The target is the alpha-D-phosphohexomutase C-terminal domain-containing protein from Haloplanus rallus.

Target sequence: MWPAETLCPDGPLAACKLAELVATNGPLADLVAEIPTYPIRRQNIEVAAPEKATLIDRVASLVTERYDASSITTLDGVRIETETGWMLIRASGTQPLVRLTAEARTDDDVERLLAEAENLVATARSEE

Starting nanobody, numbered sequentially along the chain: QVQLQESGGGLVQAGGSLRLSCAASERTRSIFAMGWFRQAPGREREFLAQIYWGAGRPYYAESVKDRTTISRDNAKNTVYLEMNNLNADDTGIYFCAAALGSTTDSEEDYDYWGQGTQVTVSS

Folding the sequences together gives this model.
Amino acid sequence: MWPAETLCPDGPLAACKLAELVATNGPLADLVAEIPTYPIRRQNIEVAAPEKATLIDRVASLVTERYDASSITTLDGVRIETETGWMLIRASGTQPLVRLTAEARTDDDVERLLAEAENLVATARSEE
Amino acid sequence: QVQLQESGGGLVQAGGSLRLSCAASERTRSIFAMGWFRQAPGREREFLAQIYWGAGRPYYAESVKDRTTISRDNAKNTVYLEMNNLNADDTGIYFCAAALGSTTDSEEDYDYWGQGTQVTVSS
Repeated sequence: MWPAETLCPDGPLAACKLAELVATNGPLADLVAEIPTYPIRRQNIEVAAPEKATLIDRVASLVTERYDASSITTLDGVRIETETGWMLIRASGTQPLVRLTAEARTDDDVERLLAEAENLVATARSEE
Repeated sequence: QVQLQESGGGLVQAGGSLRLSCAASERTRSIFAMGWFRQAPGREREFLAQIYWGAGRPYYAESVKDRTTISRDNAKNTVYLEMNNLNADDTGIYFCAAALGSTTDSEEDYDYWGQGTQVTVSS
């Protein structure tokens, strides 16, 4: 259960290393402009603390029925890779909420992935 | 297996409105989303709108979003399509569809289809 929980959704952890790499030969602005930055969005859903684990388990079951097993990771919440990006549904460790996170190449695709994650949670809550 | 039945089609005057409904069979518990498509004579089937069944969040084709509303009634297992300000280009067969998994604007993502209901817009 080691630290898949750290979603690093912001841009470039590599940005500091990139600055060192380009110092010798080129304008940093040109190189940074070539690195794609992908939109990422988050959304919280209130869920009572004792219900969070059960909800995540039910989401995992739904996801297994709907997505290819090779695209699913369940180490810390439920992560799903798709053709357009990825989404993550995870219980907050300390707050009474479940967090949805999505990253894709376009803002429209991020909103689509967030909507799918929201739908999975809503479906899990409405099914026994 | 999901069975879908559209209703509400027919003759409509230009500038008027349509309201279609689509009832799903009692085996709808696995439905992820429902959508509406249409097919004009001699053309390919065109996506109009989708609603995520659990969350109720709608999504619309850009070409019609300003005059179109999709909604659902979970208790009746029914999805609705309303479209205003109709013109002759809106004539065609309107299809309800259900998806069991992830969807895009593409008909290939939809697993079950209704028979279709004809809508004819007269000028």

All structures and binding effects here are computed rather than measured.

## Trial 1: Three loops

With R29I+Y59D+S102R in place, predicted binding is far weaker than for the starting design, our current lead. In the lead, R29 in CDR1 has no steady contact, Y59 in CDR2 rests against target R112, and S102 in CDR3 lies against target Y67 and hydrogen-bonds to target E116. The variant has no reliable pose. Arginine may be too bulky for the serine's site, but the three effects cannot be separated.

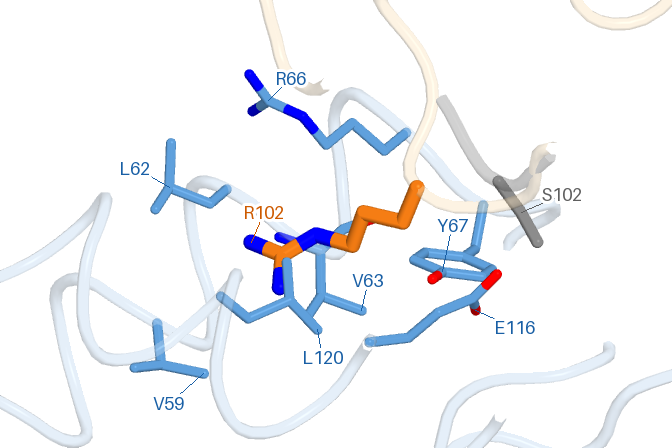
S102R, laid onto the earlier pose near target R66, Y67 and E116, with the old side chain gray, the new one orange and target residues blue. These views use one predicted model apiece and draw its polar contacts as dashes; only those that persist from model to model count as bonds in the text.

## Trial 2: CDR1 and CDR3

Computed scoring places R29S+F32Y+D105T far below the current lead. F32 in CDR1 sits against target R66, E116, N119 and L120. Tyrosine adds a hydrogen bond to E116, as does the binder's Y52, but loses L120. S29 only grazes target E127, and T105 gives up the aspartate's salt bridge to target R112. The binder's S30 also loses its backbone bond to R66, and S102 leaves target Y67. These losses plausibly outweigh the new bonds.

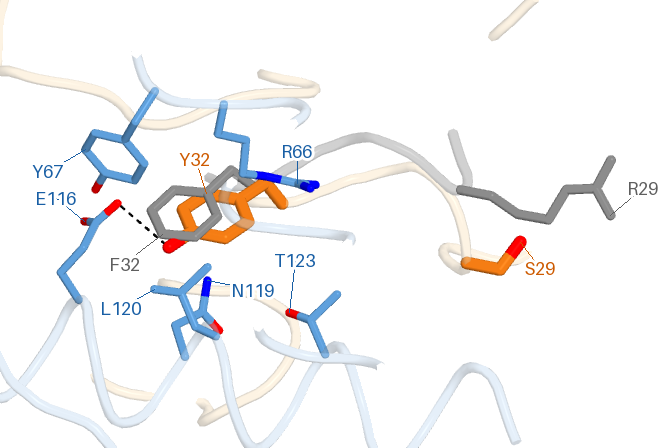
F32Y and R29S, with target R66, E116, N119 and L120.

## Trial 3: Glycines in CDR2

The Y52G+R57G variant's affinity is estimated to be far lower than the current lead's. Y52 lies across target A115, E116 and N119, while R57 covers A115 and forms a salt bridge with target E118. Glycines remove both side chains and make the loop more flexible, which may be why no dependable pose emerges.

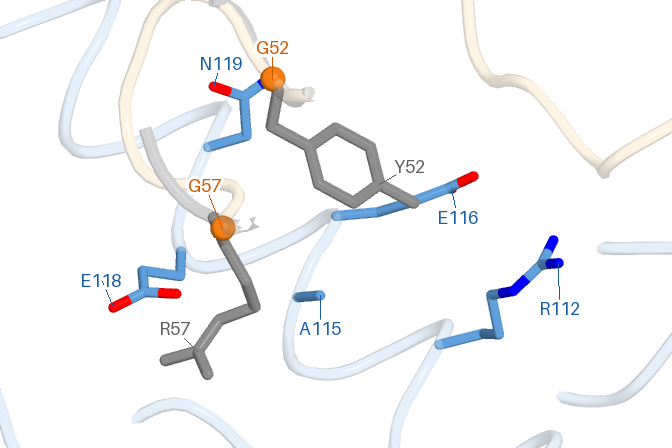
Y52G and R57G, laid onto the earlier pose beside target A115, E116, E118 and N119.

## Trial 4: Branched side chains

With R29I+F32V+G101V in place, modelled binding is far weaker than for the current lead, and the binder docks differently. V32 meets target Y67 instead of the phenylalanine's partners, and I29 skims target E83. G101 in CDR3 only brushes target R66, whereas V101 presses on target R112 and E116. These new contacts belong to another arrangement, so they do not reveal which mutation upsets the original one.

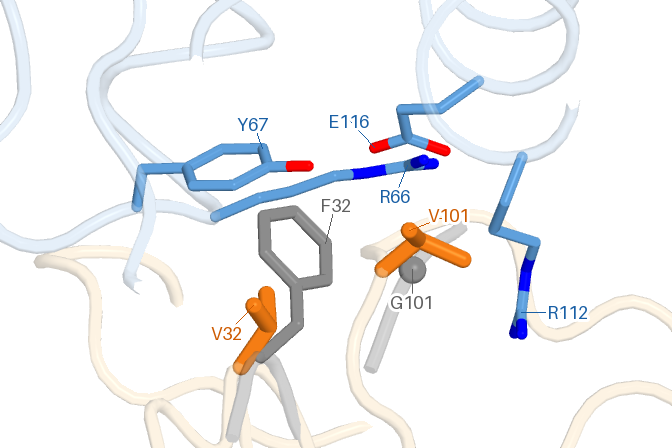
F32V and G101V, with the old binder laid onto the new pose near target R66, Y67, R112 and E116.

## Trial 5: Positions 52 and 55

Computed scoring puts Y52T+A55L far below the current lead, with no trustworthy pose. Threonine probably cannot cover the helical surface that Y52 does. A55 in CDR2 fits against target E118 and N119 and bonds to N119 through its backbone, so a larger leucine might push the loop away.

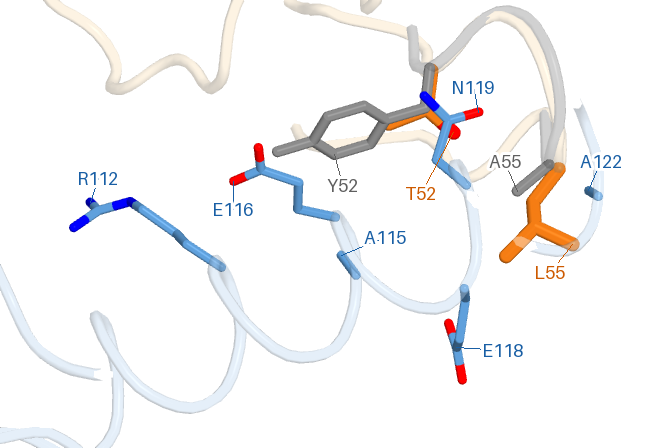
A55L and Y52T, with target A115, E116, E118 and N119.

## Trial 6: Two charges

The I31E+S102R variant's estimated affinity is far lower than the current lead's, and its pose is unresolved. I31 in CDR1 has no steady target contact, though it could support the loop. Both S102R variants fare badly, which suggests that the site by target Y67 and E116 prefers a small residue, but neither tests that mutation alone.

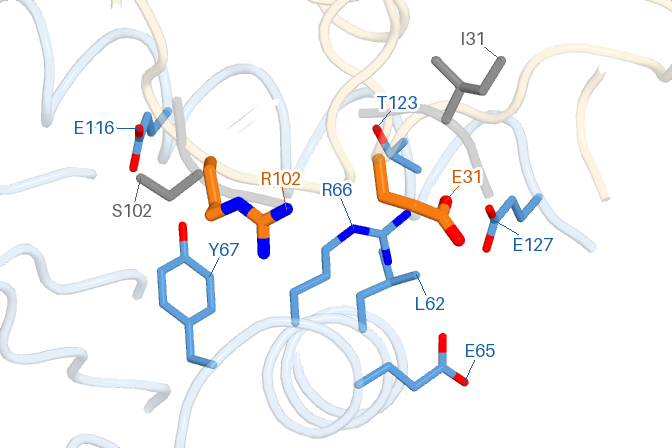
S102R and I31E, laid onto the earlier pose near target R66, Y67 and E116.

## Trial 7: Position 106

With S106R in place, predicted binding is stronger than for the current lead, and the mutation is carried forward. Neither side chain at this CDR3 position holds a steady target contact here, so contacts do not explain the gain. Longer-range attraction to the acidic target is one possibility.

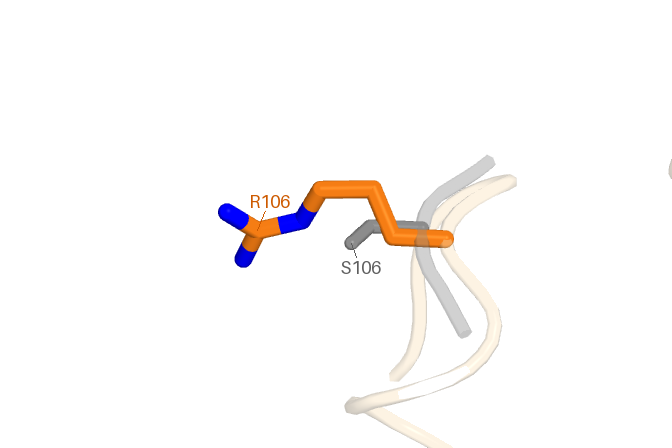
S106R, with no target residue close enough to be drawn.

## Trial 8: Positions 54 and 55

Computed scoring places G54A+A55S above the current lead, and both mutations are kept. Both CDR2 positions retain their backbone hydrogen bonds to target N119. The new methyl group of A54 reaches target A122 and T123, S55 stays against target E118, and the binder's R57 gains a salt bridge to target E111. The pair seems to fill spare room without disturbing the backbone's grip.

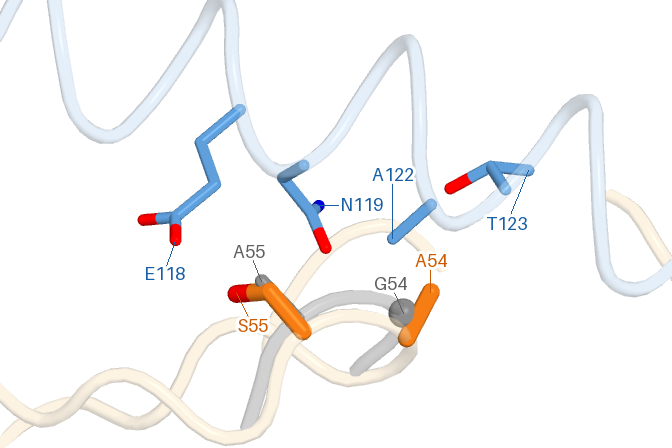
A55S and G54A, with target E118, N119, A122 and T123.

## Trial 9: Positions 32 and 103

The F32Y+T103Q variant's affinity is estimated to be lower than the current lead's. Y32 keeps the phenylalanine's partners and adds hydrogen bonds to target E116, as does the binder's Y52. In CDR3, however, T103's backbone bond to target R112 gives way to glancing contacts between Q103 and target T82, L113 and E116. As in trial 2, the binder's S30 loses its bond to target R66, hinting that tyrosine shifts CDR1.

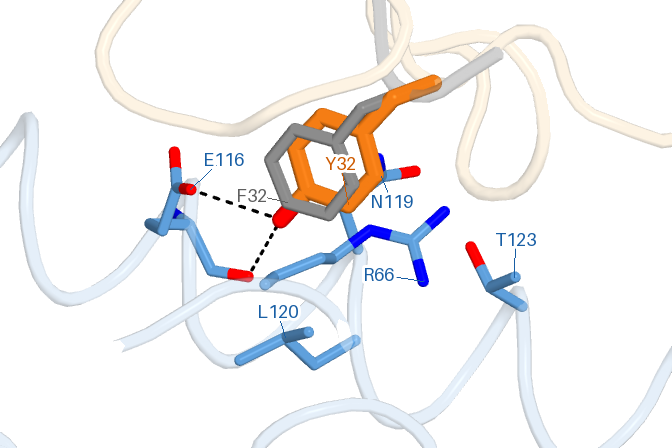
F32Y, with target R66, E116, N119 and L120.

## Trial 10: Positions 55 and 59

With S55R+Y59I in place, expected binding is far weaker than for the current lead, and no convincing pose is found. Arginine might seem a natural partner for target E118, but S55 sits close against that helix, where a long side chain may not fit. Isoleucine also removes the ring that Y59 lays against target R112, so either mutation could be responsible.

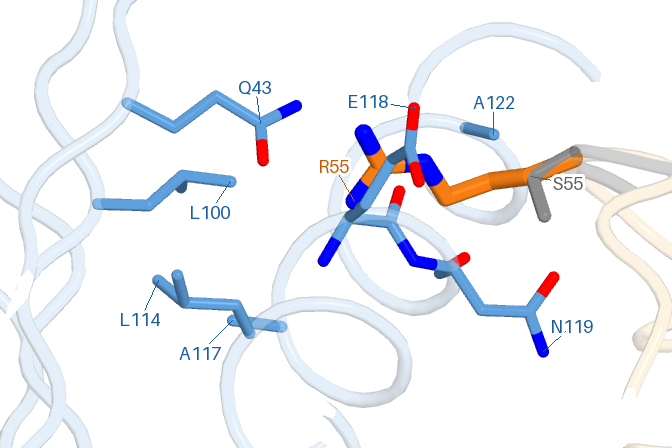
S55R, laid onto the earlier pose near target E118, N119 and A122.

## Trial 11: Asparagine for phenylalanine

Computed scoring places F32N below the current lead. Asparagine keeps the backbone bond to target N119 and adds hydrogen bonds to target R66 and N119, but no longer lies against target E116 or L120. The binder's R57 also loses its bridge to target E111. This single mutation suggests that polar bonds here do not repay the loss of nonpolar packing.

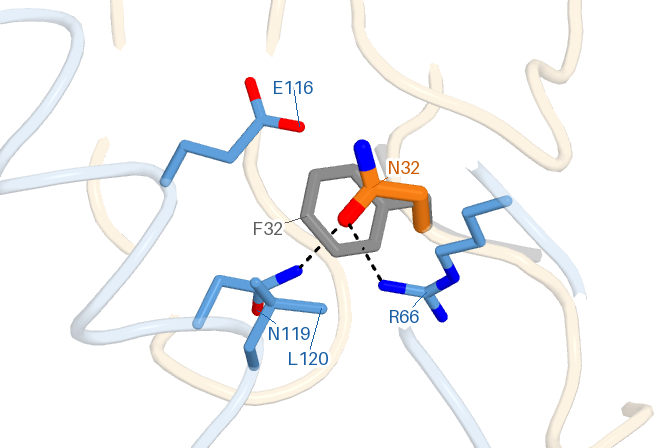
F32N, with target R66, E116, N119 and L120.

## Trial 12: Positions 31, 32 and 59

The I31D+F32E+Y59F variant's estimated affinity is far lower than the current lead's. D31 makes no lasting contact, and F59 spreads over target E111, R112 and A115. E32 forms a salt bridge with target R66 and a hydrogen bond to N119, while the binder's R29 pairs with target E65 and E127. Yet position 32 loses target E116, L120 and its backbone bond to N119, and the binder's L100 loses its backbone bond to R66. A charge in this partly nonpolar site may cost more than the bridges return.

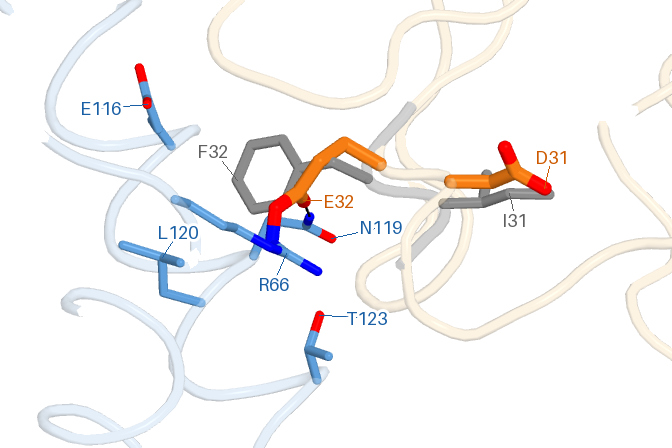
F32E and I31D, with target R66, E116, N119 and L120.

## Trial 13: Positions 32, 100 and 107

With F32L+L100D+E107P in place, predicted binding is stronger than for the current lead, and all three are carried forward. L32 leaves target E116 but keeps R66, L120 and the backbone bond to N119, and reaches target T123. In CDR3, D100 replaces a backbone bond to R66 with packing and a salt bridge, while position 107 still has no steady contact.

The binder's R29 gains a bridge to target E65 and lies against R66 despite their like charges, and R57 loses its bridge to target E111. Engaging R66 while keeping position 32 nonpolar may explain the gain, though no mutation is isolated.

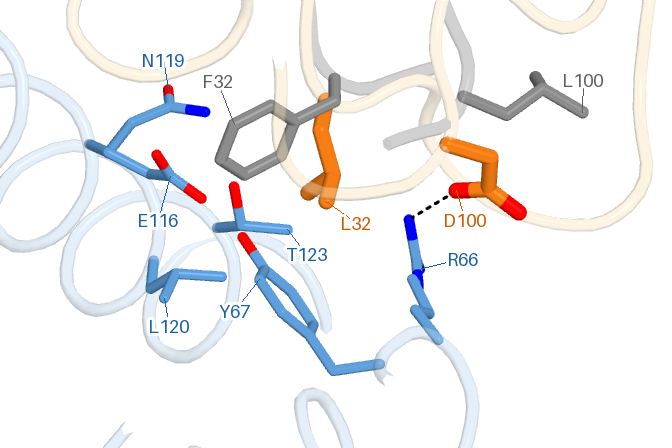
F32L and L100D, with target R66, N119, L120 and T123.

## Trial 14: Asparagine for leucine

Computed scoring puts L32N far below the current lead. Asparagine again hydrogen-bonds to target R66 and N119, but gives up target L120 and T123, and the binder's R29 loses its contacts with target E65 and R66. Together with trial 11, this supports a preference for nonpolar packing at position 32.

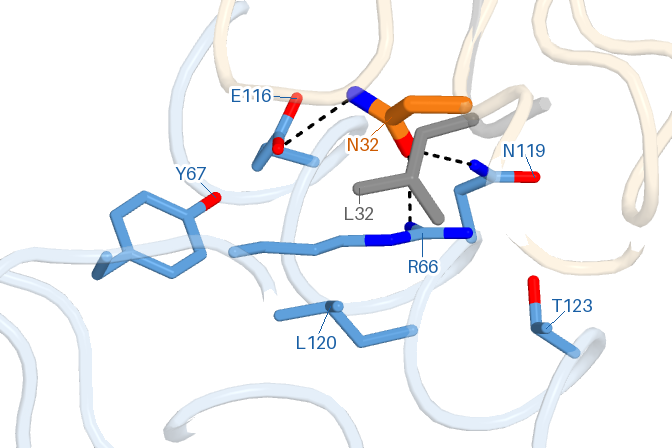
L32N, with target R66, N119, L120 and T123.

## Trial 15: CDR2 and CDR3

The Y52I+Y59Q+R106Q variant's affinity is estimated to be far lower than the current lead's, with no reliable pose. It removes the rings resting on target A115, E116, N119 and R112. It also removes the charge of R106, which in the current lead forms a salt bridge with target E83. Any of these losses could matter.

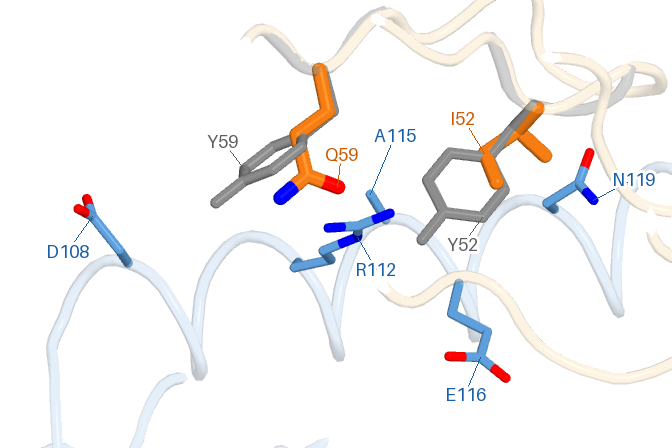
Y52I and Y59Q, laid onto the earlier pose near target R112, A115, E116 and N119.

## The overall design

The best design comes from trial 13 and carries F32L+G54A+A55S+L100D+S106R+E107P. It is predicted to bind far better than the start, with a confidently modelled interface.

Final sequence: QVQLQESGGGLVQAGGSLRLSCAASERTRSILAMGWFRQAPGREREFLAQIYWASGRPYYAESVKDRTTISRDNAKNTVYLEMNNLNADDTGIYFCAAADGSTTDRPEDYDYWGQGTQVTVSS

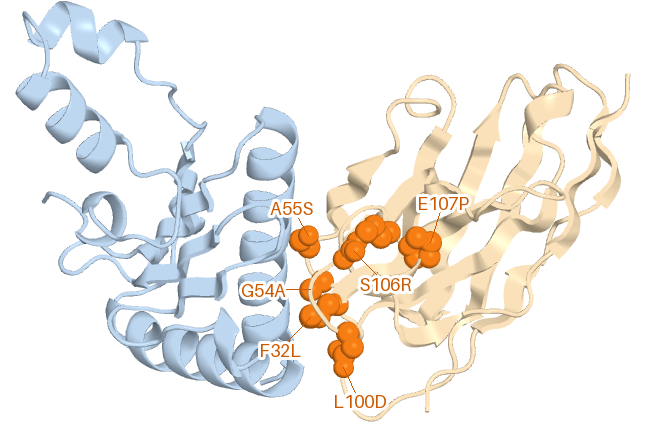
The final complex, with the target pale blue, the binder pale orange and side chains that differ from the start as orange spheres.

## What this target wants

The predictions favor a binder that covers the target helix from R112 to T123 and engages the neighboring R66. At binder position 32, they favor leucine or phenylalanine against target L120. Small residues at 54 and 55 suit the close approach to target N119, which bonds to the binder's backbone at 32, 54 and 55. Tyrosines at 52 and 59 and a small polar S102 appear worth keeping, although they are only ever changed alongside other residues.

Around this core, the favored design pairs binder D100 with target R66, D105 with R112, R57 with E118, R29 with E65 and R106 with E83. The predictions argue against asparagine at 32 and, less directly, against tyrosine, valine or glutamate there, bulky residues at 55 or 102, and loss of the ring at 52. Extra hydrogen bonds and salt bridges appear to be a poor trade when they displace close packing or existing backbone bonds.